Client: My target is a PARP catalytic domain-containing protein from Physalacriaceae. The site mixes charged side chains with methionines, aromatic rings and exposed loop backbone. How does a minibinder cover the greasy parts without leaving polar groups stranded?

Target sequence: MNNKCLVCYQNPKRNNYQFCSKFCTDRVARTAPQLLPVPEDHVMYRDVKTLFVNNWDRSTGHLPQIKRIYLITWSPSLRESFDSYRENVARTMTNKDKPKEVKRFRCEARMCRLGDPRESTTLCRMPTCRLCKAIKTGFETTLDYKRSLSPMQQRGVRFGRGIYMAASSSKAFQYAINGDSRSEHQAVLVTRVVLGNPQLVRKEDHKKEKLDKGYHSVEAHPENGGPTEDVVFDHNAVRPAYLIIVTQ

Starting binder: MKKLSESDEEKYLKILEEVVEIMVNIADLLRSLEDSLKIDPELLKDLEEEFKKYEKVLEKNDLTDDFKERLKSFKKKVNKLRKRYKKDLKQ

This is the structural model for those sequences.
Amino acid sequence: MNNKCLVCYQNPKRNNYQFCSKFCTDRVARTAPQLLPVPEDHVMYRDVKTLFVNNWDRSTGHLPQIKRIYLITWSPSLRESFDSYRENVARTMTNKDKPKEVKRFRCEARMCRLGDPRESTTLCRMPTCRLCKAIKTGFETTLDYKRSLSPMQQRGVRFGRGIYMAASSSKAFQYAINGDSRSEHQAVLVTRVVLGNPQLVRKEDHKKEKLDKGYHSVEAHPENGGPTEDVVFDHNAVRPAYLIIVTQ
Amino acid sequence: MKKLSESDEEKYLKILEEVVEIMVNIADLLRSLEDSLKIDPELLKDLEEEFKKYEKVLEKNDLTDDFKERLKSFKKKVNKLRKRYKKDLKQ
């Protein structure tokens, strides 16, 4: 299995790291954020594909075909703030055996052709492209939007005014928006997210803006028994890690 | 030359921003309705209001023919779902 560093293509990546060395990590940081193509024979491609496919509920719809997978690089400040948040939460977690972070799916509205086969991997500048915004600056704008909704509104904040993600790829993909008419593809983010001590919620609370003391996320269990959702209320708790381009 | 082109671009971009916001709102409402054991009438009312906004934007905007065609597909999908939810609520 190909495990070569996606920066130098000379040395294998280190376990639990994205690259082979601090040198390659620093090189990438100077040009971050950017998309690094993941070759189909690479261990990262297999792992991301397996996560997507295994968490797709085929009763909800046809499994889309994966066309591209990209590793998303982070600026030093985005990296540092995520790492700091993760370690701070880890110090306060009640279950020390749980992993400090997990991977979850989220679809942001894509209004460009970012990552499509034979297209640019340069982030677009349109303020309407929520996908490119999330890659460029993280999810602070998404969190601000959720918090700006009227107290009478329930859409998008059913279990609190935070950032929503799903372990189910099909759940996250539901109603994904592709707003560039020239594209035949859809975009799915794999995020790295710090869930800490989850607060289990079964009832709607669209006015919730804060977690109860001692919790770091909401784990929402819909009353209909459908797939759970994870909600975080700090934009430093989540970063886009991979971009998957699919076709239906 | 550029002034006219830039003015048309700004108008088009503003229309696109409005369309994107409405589409995102509709998608969020559909996800919320999907999670419920029973249809929430307030969520369905919000969906009806957002759908009306979507229809109005499509009628008033100078969008490319290709983009209008894609917007018609989204409209059809949403309309099918909203009608299903309305029928289910009556029961």

Consultant: That depends on each position's surroundings. All structures here are computed, and the binding verdicts are drawn from those models rather than from measurements. Each trial is compared with the template, the best design so far. The binder has 91 residues, so any residue numbered above 100 is the target's.

Client: Is p.Asp28Asn + p.Leu29Tyr positive, negative or null for affinity?

Consultant: Negative, most likely. Both positions lie in the binder's first helix. Asn28 rests against target Gly156 as Asp28 does, while Tyr29 trades leucine's contact with Arg155 for contact with Gly156 and a hydrogen bond to the Met152 backbone. Losing a negative charge near target arginines may outweigh that bond, but neither replacement is isolated.

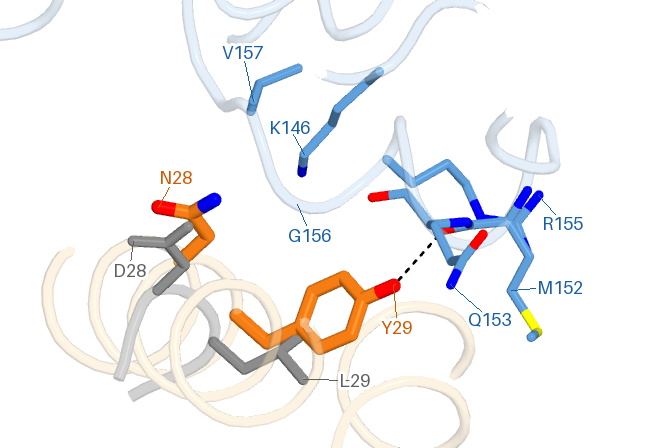
Replacements p.Asp28Asn + p.Leu29Tyr near target Met152, Arg155 and Gly156, with old side chains gray, new ones orange and target residues blue. Each close-up shows one of several predicted models, with close polar atoms joined by dashes; the text follows the consensus of the predictions, so the two can differ.

Client: Sort p.Glu34His + p.Asp40Thr + p.Phe67Thr + p.Leu81Trp: stronger binder, weaker binder or no change?

Consultant: A much weaker binder is predicted, with no reliable placement on the target. In the template, Glu34 hydrogen-bonds to Tyr175 and makes a backbone hydrogen bond with Asn224, and Phe67, in the third helix, lies against Gly179. Positions 40 and 81 lack steady target contacts. Losing the carboxylate or the ring could matter.

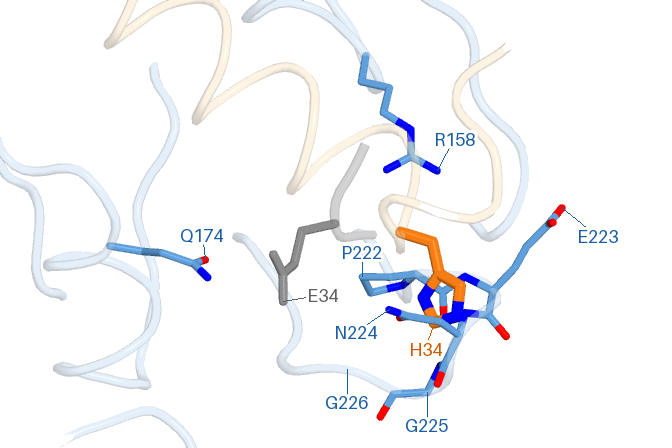
Replacement p.Glu34His, overlaid on the template pose near target Glu223 and Asn224.

Client: Which binds more tightly, p.Leu29Tyr + p.Leu30Lys or the template?

Consultant: The template, by a wide predicted margin; the variant finds no dependable pose. Leu29 meets Arg155, whereas Leu30 only grazes Tyr175. Lysine might disturb the binder's own helix packing, though the contacts cannot show that.

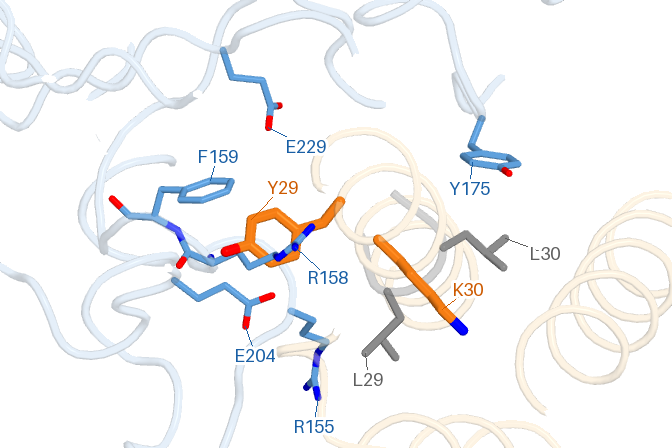
Replacements p.Leu29Tyr + p.Leu30Lys, overlaid on the template pose near target Arg155 and Tyr175.

Client: How would you rate p.Asn25Asp + p.Asp66Asn?

Consultant: Strongly negative for affinity, most likely, and the docking becomes uncertain. The pair effectively moves a negative charge from the third helix, where Asp66 touches Ser181, to the first, where Asn25 brushes Tyr145. These modest contacts don't explain so large a drop.

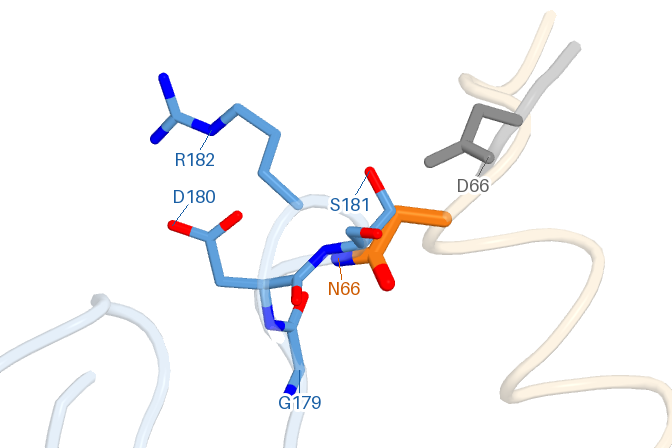
Replacement p.Asp66Asn, overlaid on the template pose near target Gly179 and Ser181.

Client: Which bin takes p.Leu29His + p.Leu30Lys + p.Arg31Phe + p.Asp66Asn?

Consultant: Much weaker binder, as modelled, without a trustworthy pose. Consecutive first-helix residues change, including the ones touching Arg155 and Tyr175, along with Ser181's partner. Turning both leucines polar may cost hydrophobic packing, but the blame cannot be apportioned.

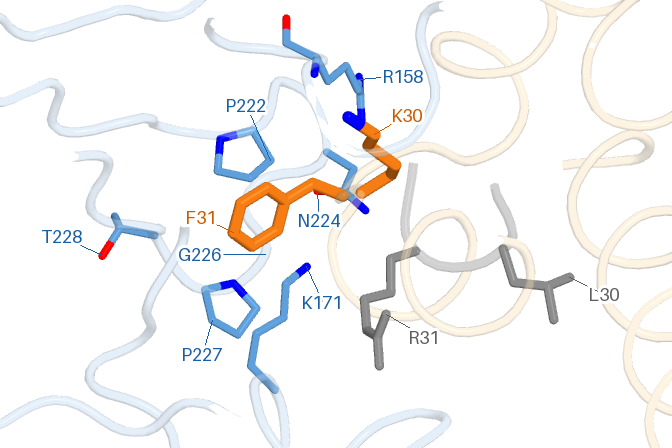
Replacements p.Arg31Phe + p.Leu30Lys, overlaid on the template pose near target Arg158 and Lys171.

Client: Compare p.Asp28Asn + p.Arg31Phe with the template.

Consultant: The template is expected to bind far more tightly. Its Asp28 sits against Gly156 and its Arg31 against Tyr175; with both charges removed, no convincing arrangement emerges. The replacement at 28 recurs from the first trial, which raises suspicion without proving anything.

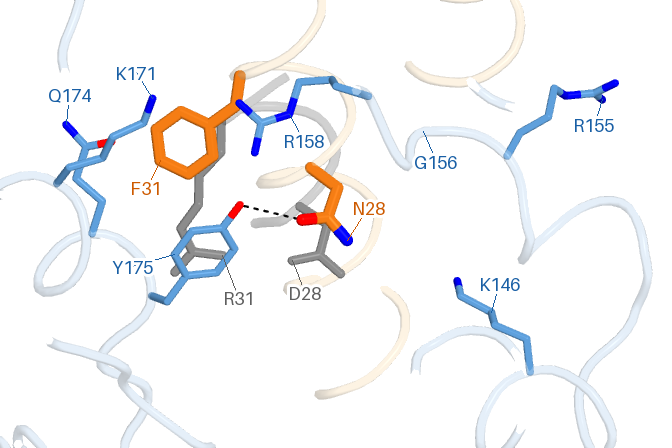
Replacements p.Arg31Phe + p.Asp28Asn near target Gly156, Lys171 and Tyr175.

Client: What is the affinity rating for p.Glu34Tyr + p.Ser36Ala?

Consultant: Very negative, most likely, leaving the binder's position unresolved. Tyrosine puts a bulky ring where Glu34 bonds to Tyr175, and alanine strips the hydroxyl from a loop residue that skims Arg158 and Asn224. As with histidine, a ring may fit poorly at the end of this helix, though neither is tested alone.

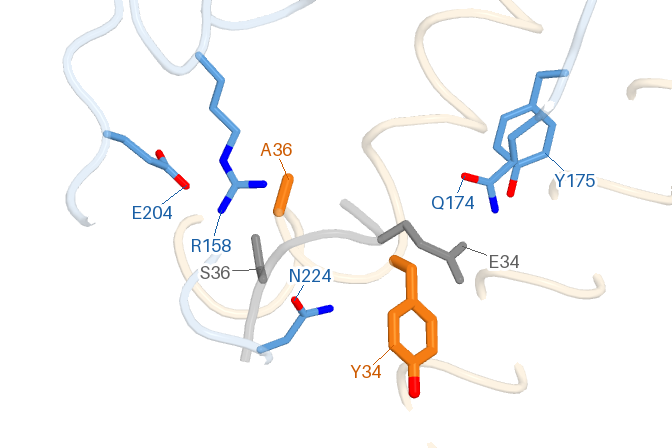
Replacements p.Glu34Tyr + p.Ser36Ala, overlaid on the template pose near target Arg158, Tyr175 and Asn224.

Client: Stronger, weaker or unchanged with p.Leu29Tyr + p.Ser36Glu + p.Phe67Thr + p.Leu81Tyr?

Consultant: Far weaker, by prediction, and not reliably docked. The side chains meeting Arg155 and Gly179 both change, while position 81 has no steady partner to lose. Glu36 might pair with Arg158, but target Glu204 is also nearby and could repel it.

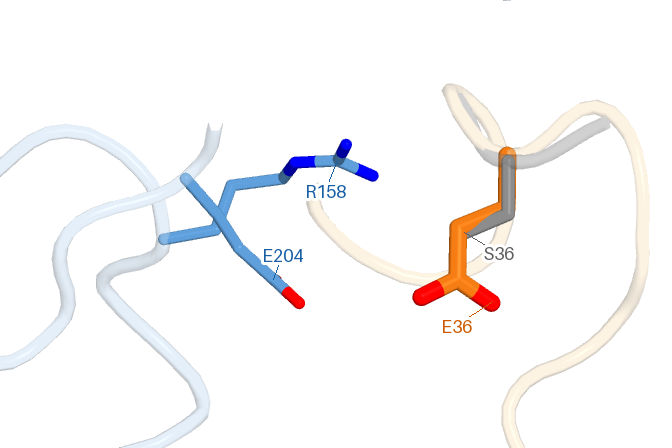
Replacement p.Ser36Glu near target Arg158 and Glu204.

Client: Which holds on better, the template or p.Asp28Glu + p.Ser36Ala?

Consultant: The template, and by a lot in the models, which cannot settle the variant's placement. Glutamate keeps the charge beside Gly156 but adds a methylene. Charge alone may therefore be insufficient at 28, although the loss of the Ser36 hydroxyl could equally be responsible.

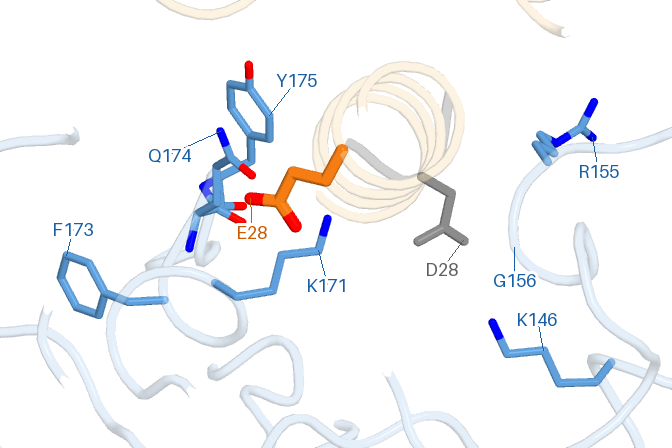
Replacement p.Asp28Glu, overlaid on the template pose near target Gly156 and Tyr175.

Client: Positive, negative or null for p.Glu17Ala + p.Asp28Ser?

Consultant: Null for affinity, most likely, so the template stays. Ala17 grazes Thr128 just as Glu17 does. Ser28 keeps the Gly156 contact and hydrogen-bonds to its backbone. The pose shifts: Val20 reaches Thr128, Leu30 and Glu69 make backbone hydrogen bonds with Tyr175 and Ser181 respectively, and Asp66 leaves Ser181. So charge at 28 appears dispensable here, given a small hydrogen-bonding substitute.

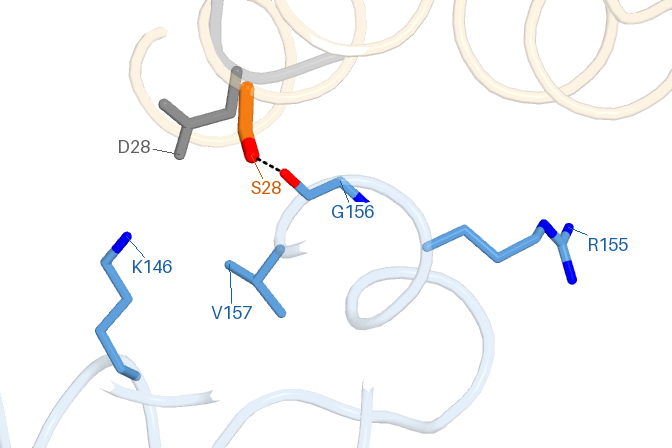
Replacement p.Asp28Ser near target Arg155 and Gly156.

Client: Where does p.Val24Ser + p.Ala27Phe + p.Arg31Ile + p.Phe67Ile fall?

Consultant: Among the much weaker binders, on prediction, with no credible pose. Val24's contact with Arg130, Arg31's with Tyr175 and Phe67's with Gly179 are all put at risk. Ala27 only just reaches Tyr175 and Ile177, and phenylalanine may overfill that space.

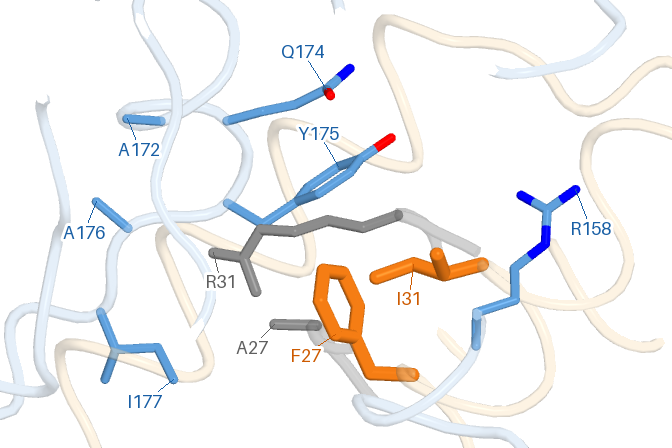
Replacements p.Arg31Ile + p.Ala27Phe, overlaid on the template pose near target Tyr175 and Ile177.

Client: Set p.Ala27Val + p.Arg31Phe against the template. Which binds more tightly?

Consultant: The variant, by a large predicted margin, and it becomes the template. Val27 presses against Gln174 and Tyr175, while Phe31 extends arginine's Tyr175 contact to Lys171 and Gln174. A helix turn apart, they plausibly form one nonpolar patch over the target's ring and neighboring side-chain carbons. The pose shifts, bringing Leu13 to Pro127 and Thr128 and Val20 to Ala109. Val24 loses Arg130, Glu34 its bond to Tyr175, and Asp66 its touch on Ser181. Phe31 also appears in earlier losing variants, so its partners seem to matter and the credit goes to the pair.

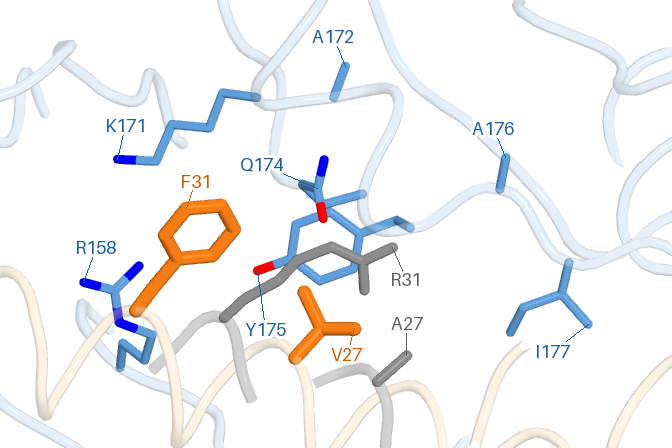
Replacements p.Arg31Phe + p.Ala27Val near target Lys171, Gln174 and Tyr175.

Client: Rate p.Glu49Lys + p.Tyr54Phe + p.Ser73Gln + p.Lys86Glu.

Consultant: Sharply negative for affinity, most likely, with the docking in doubt. Ser73, in the third helix, hydrogen-bonds to the Asn178 backbone and touches Ser181; glutamine may be too long for that. Glu49, in the second helix, merely brushes Met152, and positions 54 and 86 have no steady target partners, so any effect of theirs is unexplained.

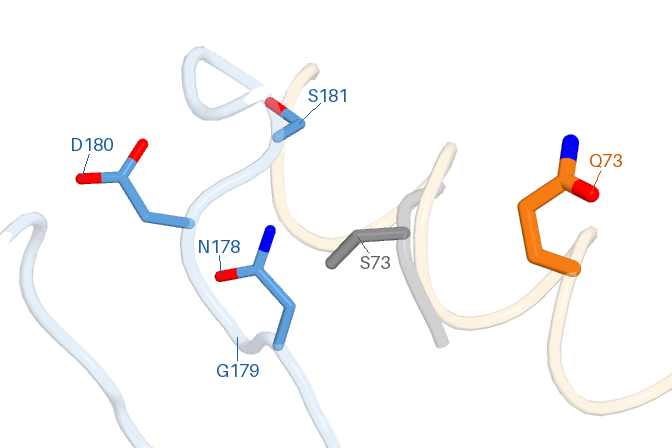
Replacement p.Ser73Gln, overlaid on the template pose near target Asn178 and Ser181.

Client: How do you sort p.Asp28Asn + p.Asp66Asn?

Consultant: As a much weaker binder in the models, lacking a secure pose. In this template Asp28 contacts Gly156, Arg158 and Tyr175 and hydrogen-bonds to Tyr175, whereas Asp66 has no lasting contact. That points toward position 28, where an amide may substitute poorly for the carboxylate.

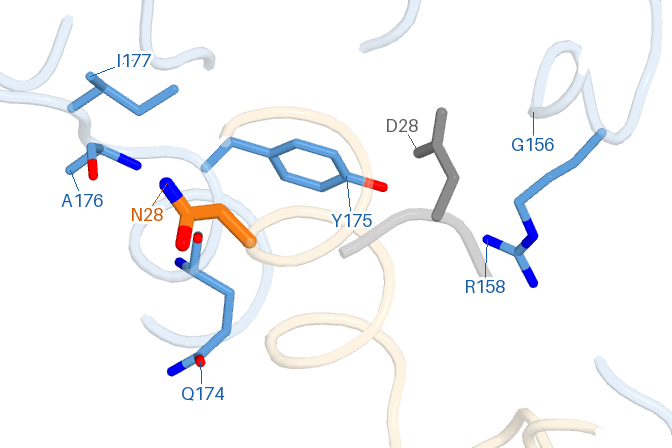
Replacement p.Asp28Asn, overlaid on the template pose near target Gly156, Arg158 and Tyr175.

Client: On this template, which is tighter, p.Asp28Asn + p.Leu29Tyr or the unchanged sequence?

Consultant: The unchanged template, by far, according to the predictions. This pair still docks on the starting design but has no reliable placement here. Leu29 now lacks a steady target contact, so disturbing the bond from Asp28 to Tyr175 is a reasonable suspect, though tyrosine's bulk may contribute.

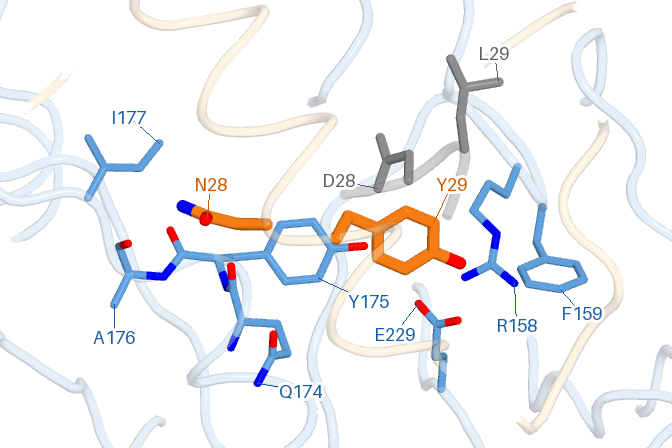
Replacements p.Leu29Tyr + p.Asp28Asn, overlaid on the template pose near target Arg158 and Tyr175.

Client: Positive, negative or null for p.Leu13Phe + p.Ser32Ala + p.Thr64Met + p.Asp66Asn?

Consultant: Positive for affinity, most likely, and all four are carried forward. Position 13 moves from Pro127 and Thr128 to Met111 and Met126, whose flexible, sulfur-bearing side chains suit an aromatic ring. Ala32 gives up serine's hydrogen bonds to Arg158 and Glu204 but still touches Arg158. Asn66 gains a hydrogen bond to Ser181, and position 64 still has no steady target contact.

As the pose shifts, Glu17 bonds to Thr128, Glu21 bonds to Gln153 and Asn25 meets Met152, while Val20 leaves Ala109 and Arg130 and Ser73 leaves Ser181. No single replacement can claim the gain, and Asn66 also occurs in several losing variants.

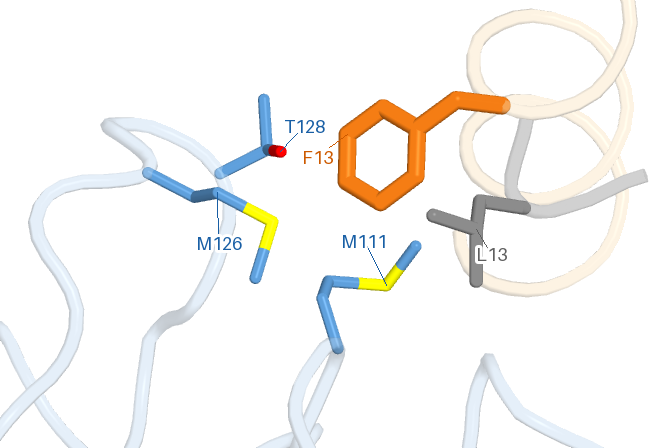
Replacement p.Leu13Phe near target Met111 and Met126, with the old binder overlaid on the new pose.

Client: Which design comes out best overall?

Consultant: That one, combining p.Leu13Phe + p.Ala27Val + p.Arg31Phe + p.Ser32Ala + p.Thr64Met + p.Asp66Asn. It is predicted to bind far better than the start, with a confidently modelled interface.

Final binder: MKKLSESDEEKYFKILEEVVEIMVNIVDLLFALEDSLKIDPELLKDLEEEFKKYEKVLEKNDLMDNFKERLKSFKKKVNKLRKRYKKDLKQ

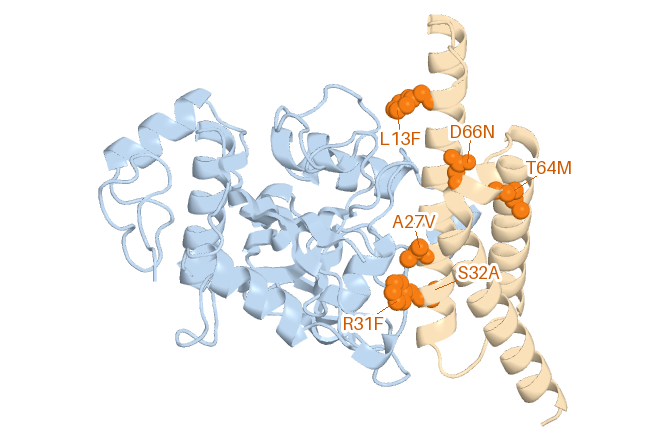
The whole final complex, with the target pale blue, the binder pale orange and side chains that differ from the start as orange spheres.

Client: What does this target want from a binder?

Consultant: The predictions favor a first helix with a nonpolar stripe: an aromatic ring at 13 against the methionines, Val20 and Met23 against Ile177, and modestly sized Val27 with aromatic Phe31 over Gln174 and Tyr175. Alongside it they favor hydrogen-bonding side chains at 17, 21 and 25 for Thr128 and Gln153, and a short polar one at 28, where aspartate bonds to Tyr175.

Positions never varied also carry the modelled interface. Asp35 forms salt bridges with Arg158 and Lys171 despite nearby Glu229, and joins Glu34 and Leu37 in backbone hydrogen bonds with the loop at Glu223 and Asn224. Asp46 pairs with Arg155, and Arg70 and Lys77 bond to Gln174. Elsewhere on the third helix, Asn66 and Phe67 meet Ser181.

The predictions argue against asparagine or glutamate at 28, rings at 27, 29 or 34, lysine at 30, and giving up Phe67. Each appears only alongside other replacements, so these are cautions rather than isolated effects.